# An antibody Fv against a Marinobacter DUF2218 protein

The surface covered by this binder is mostly helical and belongs to a DUF2218 domain-containing protein from an unclassified Marinobacter. One stretch is rich in lysine, arginine and histidine, while another mixes methionine and isoleucine with charged and polar residues. All structures and substitution effects described here come from computation, not from experiment.

Target, possibly one domain of the protein: MKKESPPVKTLQTIVAIEQPSLLLNRLCKHFRHKVPAEWDEHQGRVEFKPGLCLLTAEGNRLHILLEAETDSALESLKMILDIHIQRMARKEELELTWESAPT

Starting Fv: VH: DVQLVESGGGLVQPGGSRKLSCAASGFTFENHEMHWVRQAPEKGLEWVAYINPDGDDKYYADTVKGRFTISRDNPKNTLFLQMTSLRSEDTAMYYCARGWDPDFDLTKAMAVWGAGTTVTVSS VL: DIQLTQSPASLAVSLGQRVTISCRASESVSLSGINFMQWYQQKPGQPPKLLIYAASKLESGVPARFSGSGSGTDFSLNIHPVEEDDIAMYFCQQNPSYRPTFGGGTKLEIK

Here is the predicted structure of the unmutated complex.
């Protein structure tokens, strides 16, 4: 019987922010000190040990997609992003709502 | 082998200037946030300044804002605090401290401290 | 900035007793379910030493007689049993933002 790849589990959120490319740059620039990160003004990819984070800046929104093999790994990624977004947005406490992404 | 060593303290007159240095070794300095924290004689700890790994984000306590400048020279593994317009209430032991752990365990704040250097502002 | 109020300012206890030091924050220091509250020990002539981080996690090399608890705005450092080596100042510290603050400190003495 052929081994199946584990399904990728996802969480996503949208950050409503006036300058989403600025936040994307701050996040990716910070994370590159520890993990592989590649980004431009519109998209970012950060390869954390528990899984993958994809960022897309468009309009007044930063979309963040997390991918991991387990719910525990997703919770670790979610915690990392929640804390860093809260700190790097700088003006007020943000509460993010995370939801499973469509397949 | 992780070490932080402050220098540059001493006696200075009110209104004077002083630049403190903090030499780092035993870790990848350029990946870490850094702080200055001070402690007046027989007083508590007061956070003074923060700088991010790249050196382009800085924050100051209100008591020193506009008078002190934090900076870093990553190739030389050195943190600085330029102090100007010094006042008697700036008399303290000044510590440098390594900030957040870049391993994404953001729950550790200042686990590594130097031994401090004393600045005395006296007329 | 978040103001931290420590109590008591000082105390003296006998060896082997339990000590509880309180730290109250002017606003919540919780972010994403993590309490950003640290405790430091400082002996005369020495820099502060981290004891407890994230309110309740013990730093490597710190004896298990130290413990931390609390959430939101109310936190405690507990020492039991108190030993002679524990004579020191103790400080709480918050850091959910880039602007940490410290409590005023608590002096622990042995009777």
């Amino acid at each position: 019987m052929k081994k199946e790849s584990p399904p990728v589990k996802t969480l996503q959120t949208i950050v409503a922010i006036e300058q989403p490319s600025l936040l994307l740059n701050r996040l990716c620039k910070h994370f590159r000190h520890k993990v592989p990160a590649e980004w431009d003004e519109h998209q970012g990819r950060v390869e954390f040990k528990p899984g993958l984070c994809l960022l897309t800046a468009e309009g007044n929104r930063l979309h963040i997609l997390l991918e991991a093999e387990t719910d525990s790994a997703l919770e670790s990624l979610k915690m990392i992003l929640d804390i860093h977004i809260q700190r790097m947005a700088r003006k007020e406490e943000l509460e993010l709502t995370w939801e499973s992404a469509p397949t | 082998d992780v070490q932080l060593v402050e220098s540059g303290g001493g006696l200075v007159q009110p209104g004077g200037s002083r630049k403190l240095s903090c030499a780092a070794s035993g870790f990848t300095f350029e990946n870490h946030e850094m702080h200055w924290v001070r402690q007046a004689p027989e007083k508590g700890l007061e956070w003074v300044a923060y700088i991010n790994p790249d050196g382009d984000d800085k924050y100051y306590a209100d008591t020193v804002k506009g008078r002190f400048t934090i900076s870093r020279d990553n190739p030389k593994n050195t943190l600085f605090l330029q102090m100007t317009s010094l006042r008697s209430e700036d008399t303290a032991m000044y510590y440098c401290a390594r900030g957040w752990d870049p391993d994404f365990d953001l729950t550790k704040a200042m686990a590594v401290w130097g031994a401090g250097t004393t600045v005395t502002v006296s007329s | 900035d978040i103001q931290l109020t420590q109590s008591p300012a000082s105390l003296a206890v006998s060896l082997g007793q339990r000590v509880t030091i309180s730290c109250r924050a002017s606003e919540s220091v919780s972010l994403s379910g993590i309490n950003f509250m640290q405790w430091y020990q400082q002996k005369p002539g020495q820099p502060p030493k981290l004891l407890i981080y994230a309110a309740s996690k013990l730093e490597s090399g710190v004896p298990a007689r130290f413990s931390g608890s609390g959430s939101g705005t109310d936190f405690s450092l507990n020492i039991h049993p108190v030993e002679e080596d524990d004579i020191a100042m103790y400080f709480c510290q918050q850091n959910p933002s880039y602007r940490p603050t410290f409590g005023g400190g608590t002096k622990l003495e042995i009777k």

Numbering runs sequentially along each chain rather than following an antibody scheme. Binder residues carry the label VH or VL, and unlabelled residues belong to the target. Each variant is built on and compared with the reference, the best design so far, which is initially the starting Fv.

## The rim of the interface

The first variant is VH P53V/VL S32N. VH Pro53, in CDR-H2, rests against His33, and VL Ser32, in CDR-L1, touches and hydrogen-bonds to Asp82. The pair is predicted to be damaging. The model cannot place this variant reliably, so its contacts are unknown and neither substitution can be singled out.

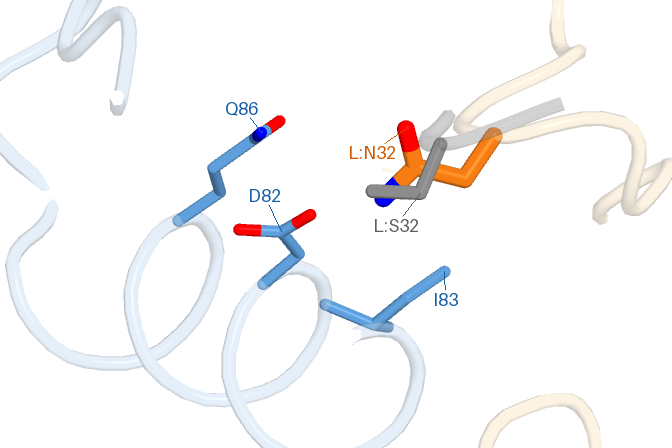
VL S32N is shown with Asp82, Ile83 and Gln86; in the close-ups the old side chain is gray, the new one orange and the target's residues blue. The close-ups each come from a single predicted structure, whose polar contacts are dashed; the text follows the consensus of the predictions, so the two can differ.

VH D57G/VL P96L replaces VH Asp57, which forms a salt bridge with Arg90, and VL Pro96, whose backbone hydrogen-bonds to Arg87. By the model, this variant is less likely to bind, and it too lacks a dependable pose. Glycine cannot form the salt bridge, a plausible cost, although the leucine may also contribute.

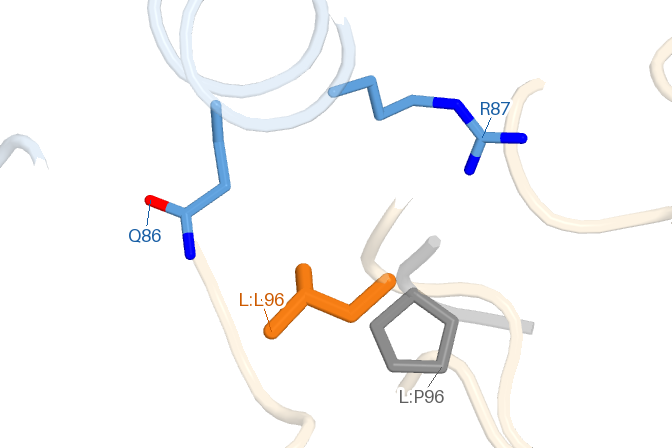
VL P96L is shown with the target's Gln86 and Arg87.

## The base of CDR-H3

VH G99L changes a glycine that has no stable contact with the target. The result is a predicted gain, and the variant becomes the reference.

The leucine makes no stable contact either, but its surroundings change. VH Lys108 now lies against Arg87, despite their like charges, and VL Ser32 hydrogen-bonds to Gln86. The VH Asp54 salt bridge to Lys29 disappears, as do the contacts of VH Trp100 with Arg87 and VH Phe104 with Phe31. This exchange does not obviously explain the gain. Replacing a flexible glycine may help by restricting the shape of the loop.

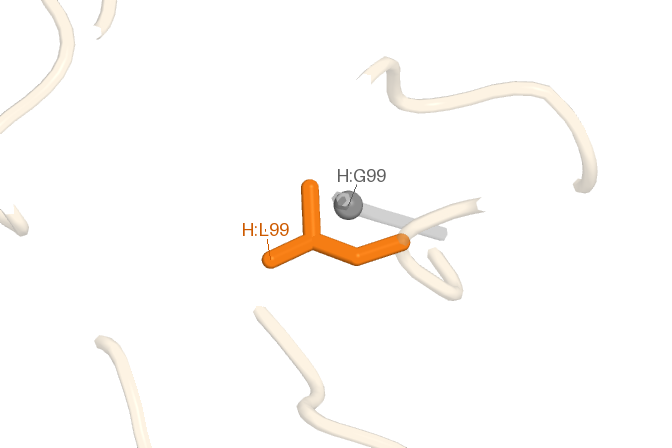
VH G99L is shown alone, with no target residue close enough to be drawn.

## CDR-L1 and CDR-H2, on either flank

In VL S28N/S32D, VL Ser28 has no lasting target contact, whereas VL Ser32 touches Ile83 and hydrogen-bonds to Gln86. The outcome is a predicted loss. VL Asn28 remains out of contact, and VL Asp32 forms a salt bridge with Lys78 but also sits near Asp82. VL Leu31 trades Gln86 for Asp82, and VL Ile34 loses Ile83. Repulsion between the aspartates and poorer coverage of the helix may outweigh the new salt bridge.

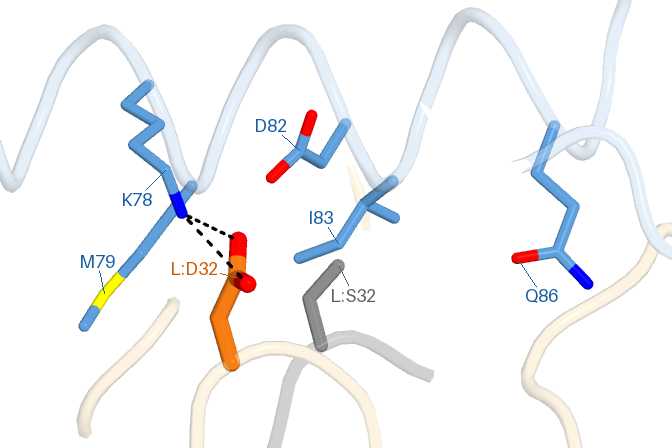
VL S32D is shown with Lys78, Met79, Asp82, Ile83 and Gln86.

VH E30R/P53D alters two neighbours of His33: VH Glu30 only grazes it, and VH Pro53 sits against it. Together the substitutions are predicted to be damaging. VH Arg30 still only grazes His33, and VH Asp53 merely brushes His30 and His33. VH Asp54 regains Lys29 but loses its salt bridge to Arg32 and its hydrogen bond to His33. The proline ring probably supports both the histidine and the shape of CDR-H2, though an added arginine near this basic patch may also be unfavorable.

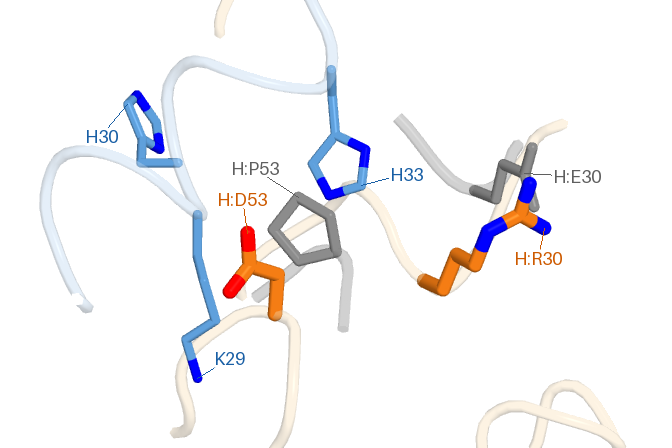
VH P53D and VH E30R are shown with Lys29, His30 and His33.

Two tryptophans enter with VH Y59W/VL I34W. In the reference, VH Tyr59 hydrogen-bonds to Arg26, and VL Ile34 covers Met79 and Ile83. The model rates this variant less likely to bind.

VL Trp34 keeps both hydrophobic partners, but VH Trp59 has no stable contact, and VH Asp57 loses its salt bridge to Arg26. VH Asp105 gains a hydrogen bond to His30 and a salt bridge to Lys34. Releasing Arg26 is a likely cost, although the bulk of VL Trp34 cannot be ruled out.

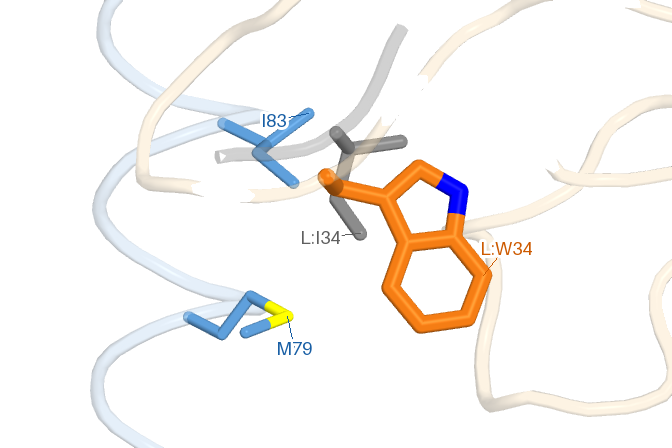
VL I34W is shown with Met79 and Ile83.

VH D54Y/VL S28N replaces an aspartate that lies against Lys29, forms a salt bridge with Arg32 and hydrogen-bonds to His33, along with the non-contacting VL Ser28. A large predicted loss follows. VH Tyr54 touches all three target residues but makes neither polar interaction, and VH Asn31 loses its side-chain hydrogen bond and packing with His33. Since VL Asn28 stays out of contact, the likelier cause is a bulky ring standing where a small carboxylate suits the basic surroundings.

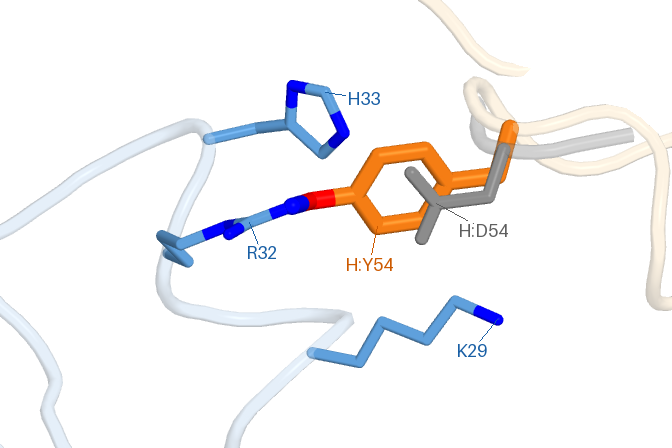
VH D54Y is shown with Lys29, Arg32 and His33.

VH D54N/VL Y98F is chemically subtler. It removes the charge of the same aspartate and the hydroxyl of VL Tyr98, which lies against Arg87 and Met88. This variant is predicted to be severely damaging, and no trustworthy pose emerges. Asparagine is about the size of aspartate, so the two variants at VH 54 together suggest that charge matters there. Neither tests that position alone.

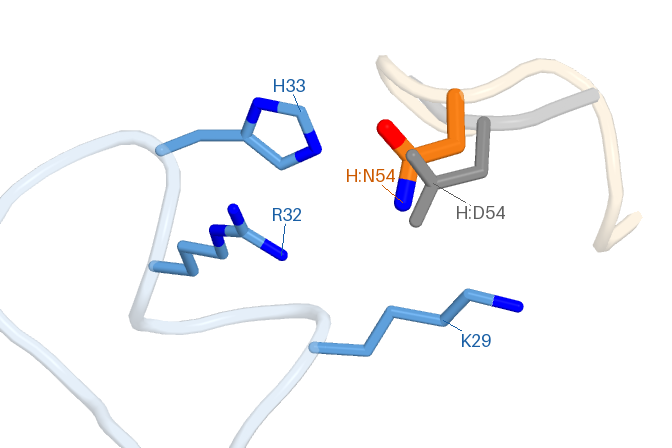
VH D54N is shown with Lys29, Arg32 and His33.

## CDR-H3 and the helix bearing Arg87

VH K108D reverses the charge of the lysine that lies against the similarly charged Arg87. The substitution is predicted to be tolerated, with about the same outcome as the reference, and is not carried forward. VH Asp108 forms a salt bridge with Arg87, VH Phe104 adds contacts with Lys34 and Val35, and VL Phe36 reaches Arg87. The contacts do not explain the lack of benefit. In general, a salt bridge may only repay the cost of taking its charges out of water.

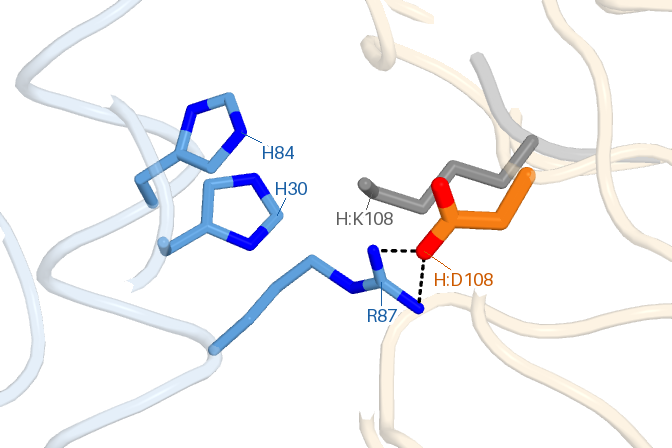
VH K108D is shown with His30, His84 and Arg87.

VH P102F/VL P96K replaces two prolines. VH Pro102 has no stable target contact, and VL Pro96 holds Arg87 through its backbone. The combination is predicted to be advantageous, and both substitutions pass into the reference.

VH Phe102 settles against Met79, Ile80, Ile83 and His84, while VH Leu106 gives up the two isoleucines. VL Lys96 retains the backbone hydrogen bond. VH Asp101 gains a salt bridge with Arg87, VH Lys108 no longer sets its charge beside that arginine, and VH Phe104 touches Phe31 and Lys34. An aromatic ring covering a largely hydrophobic patch is the most natural explanation, but its effect is not isolated.

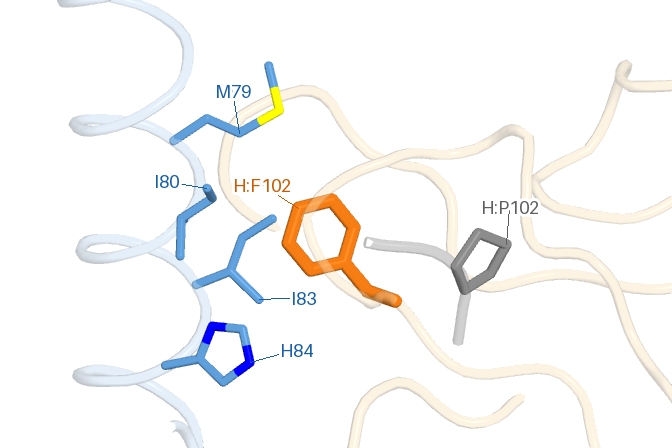
VH P102F is shown with Met79, Ile80, Ile83 and His84, with the old binder laid onto the new pose.

In VH D105L/A111P with VL I34F, neither VH Asp105 nor VH Ala111 is in stable contact, while VL Ile34 rests on Met79 and Ile83. By the model, this variant is more likely to bind, and it becomes the reference with all three substitutions.

VL Phe34 keeps the same partners, and the new VH residues remain out of contact. Elsewhere, Lys34 gains a backbone hydrogen bond with VH Asn31 and a salt bridge with VH Glu33, and VH Asp103 hydrogen-bonds to His30. VH Phe104 leaves Phe31, Lys34 and Phe48. The gain may reflect a reshaped CDR-H3, a better fit of VL Phe34, or both.

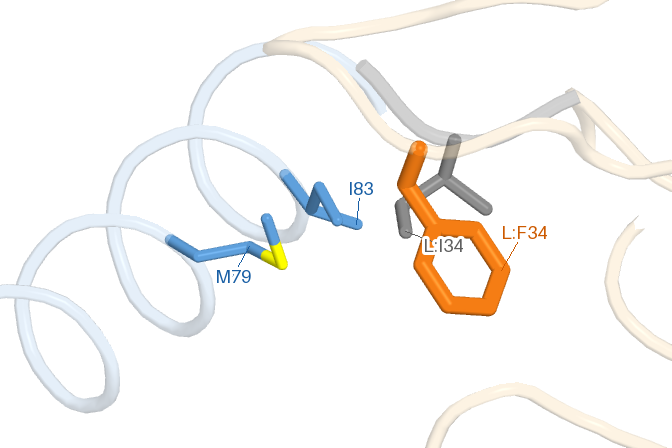
VL I34F is shown with Met79 and Ile83.

## The polar network around His33, Lys34 and the arginines

VH P53R/D103R replaces the proline beside His33 and an aspartate that hydrogen-bonds to His30 and His84 and forms a close salt bridge with Lys34. The predicted loss is large. With no reliable pose, the reason must be inferred from chemistry: two long, positive side chains would face an already basic surface, and one displaces a well-connected carboxylate.

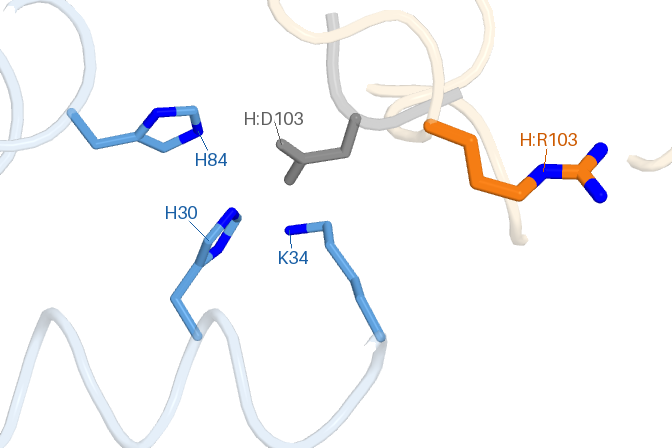
VH D103R is shown with His30, Lys34 and His84.

VH N31D/P53G with VL S97P touches both sides of the site. VH Asn31 contacts and hydrogen-bonds to His33 and makes a backbone hydrogen bond with Lys34. VH Pro53 adjoins His33, and the backbone of VL Ser97 bonds to Arg87. The model finds this variant far less likely to bind.

The pose shifts. VH Asp31 keeps His33 but loses Lys34, and neither VH Gly53 nor VL Pro97 holds a stable contact. VH Phe102 loses Met79 and Ile80, and VH Asp103 loses its bond to His30, while VL Ser32 picks up Met79. Glycine and proline both alter backbone preferences, so distorted loops may be responsible.

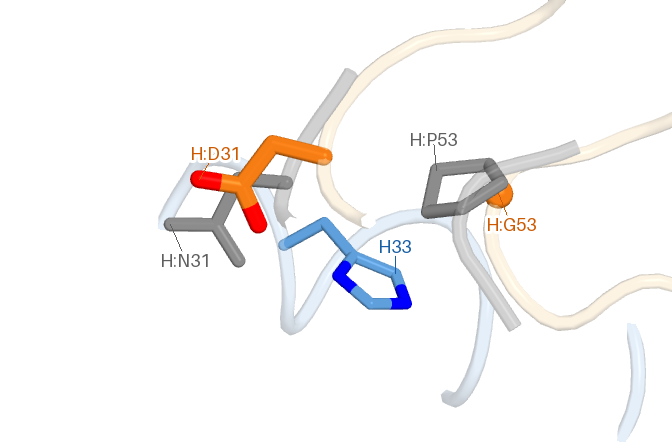
VH N31D and VH P53G are shown with His33.

VH D57F replaces the aspartate that pairs with Arg26 in the reference. On its own, it is predicted to be highly damaging. VH Phe57 leans against Arg90 instead, the pose moves, and VH Phe102 again loses Met79 and Ile80. As the earlier glycine variant also suggests, this salt bridge may help hold the whole binder in position.

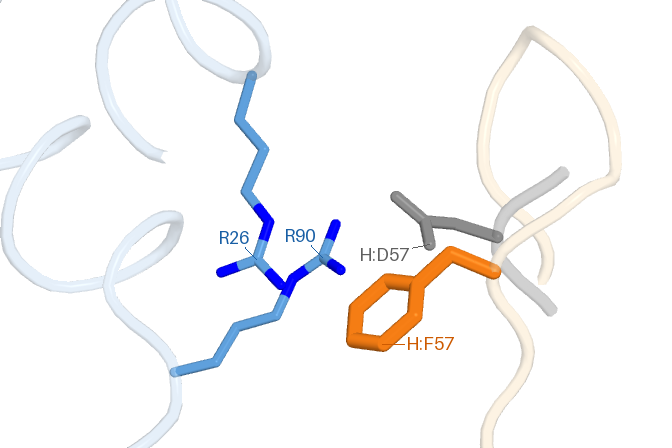
VH D57F is shown with Arg26 and Arg90.

VH D101P with VL N95L/S97G changes partners of Arg87: VH Asp101 forms a salt bridge with it, and VL Asn95 and VL Ser97 make backbone hydrogen bonds to it. This brings a large predicted loss.

In a shifted pose, VH Pro101 has no stable contact and VL Leu95 only skims Arg87, though VL Gly97 keeps its backbone bond. VH Glu33 switches from Lys34 to Arg87, VH Trp100 reaches Arg87, and VH Phe104 reaches Phe31. VH Asn31 loses Lys34, and VH Asp54 loses its packing against His33. Disturbing the arginine's partners appears to unsettle the opposite side of the site too.

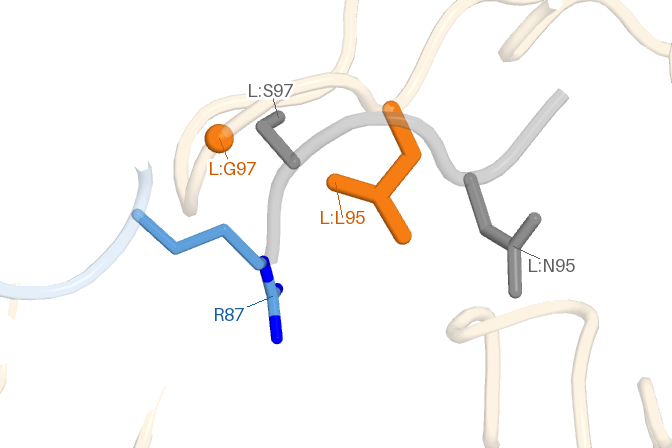
VL S97G and VL N95L are shown with Arg87.

## The whole interface

The best design carries VH G99L/P102F/D105L/A111P and VL I34F/P96K. By the model, it is far more likely to bind than the starting Fv, and its interface is predicted with confidence.

Final Fv: VH: DVQLVESGGGLVQPGGSRKLSCAASGFTFENHEMHWVRQAPEKGLEWVAYINPDGDDKYYADTVKGRFTISRDNPKNTLFLQMTSLRSEDTAMYYCARLWDFDFLLTKAMPVWGAGTTVTVSS VL: DIQLTQSPASLAVSLGQRVTISCRASESVSLSGFNFMQWYQQKPGQPPKLLIYAASKLESGVPARFSGSGSGTDFSLNIHPVEEDDIAMYFCQQNKSYRPTFGGGTKLEIK

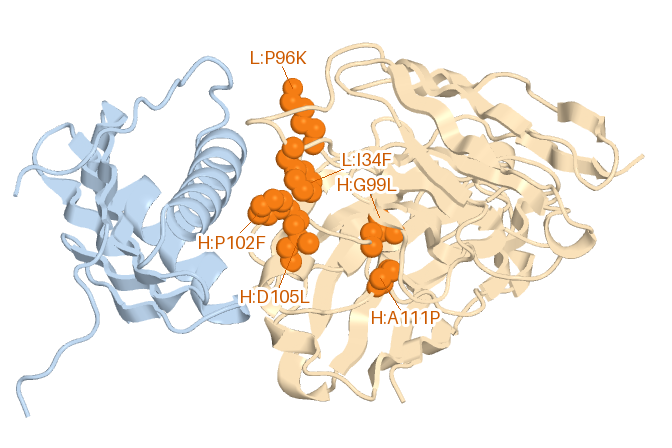
The final complex is shown with the target pale blue, the binder pale orange and the side chains that differ from the start as orange spheres.

The predictions favor small acidic and polar side chains facing the basic stretch. VH Asp57 pairs with Arg26, VH Asp56 with Lys29, and VH Glu33 and VH Asp103 with Lys34. VH Asn31, VH Pro53 and VH Asp54 surround His33. Among these positions, only VH 57 is tested alone.

On the hydrophobic patch, they favor aromatic and aliphatic side chains: VH Phe102 and VL Phe34 over Met79 and Ile83, supported by VL Leu31 and VL Phe36, with VH Leu106 against Phe48 and Ile80. Arg87 is best served by VH Asp101, the backbone of VL 95 to 97 and the ring of VL Tyr98. Behind the contacts, leucine is favored over glycine at VH 99.

The predictions argue against removing the carboxylates at VH 54 and 57, replacing VH Pro53, adding arginines opposite the basic stretch, placing an acid at VL 32 beside Asp82, or disrupting the partners of Arg87. They give no preference to an extra salt bridge from VH 108.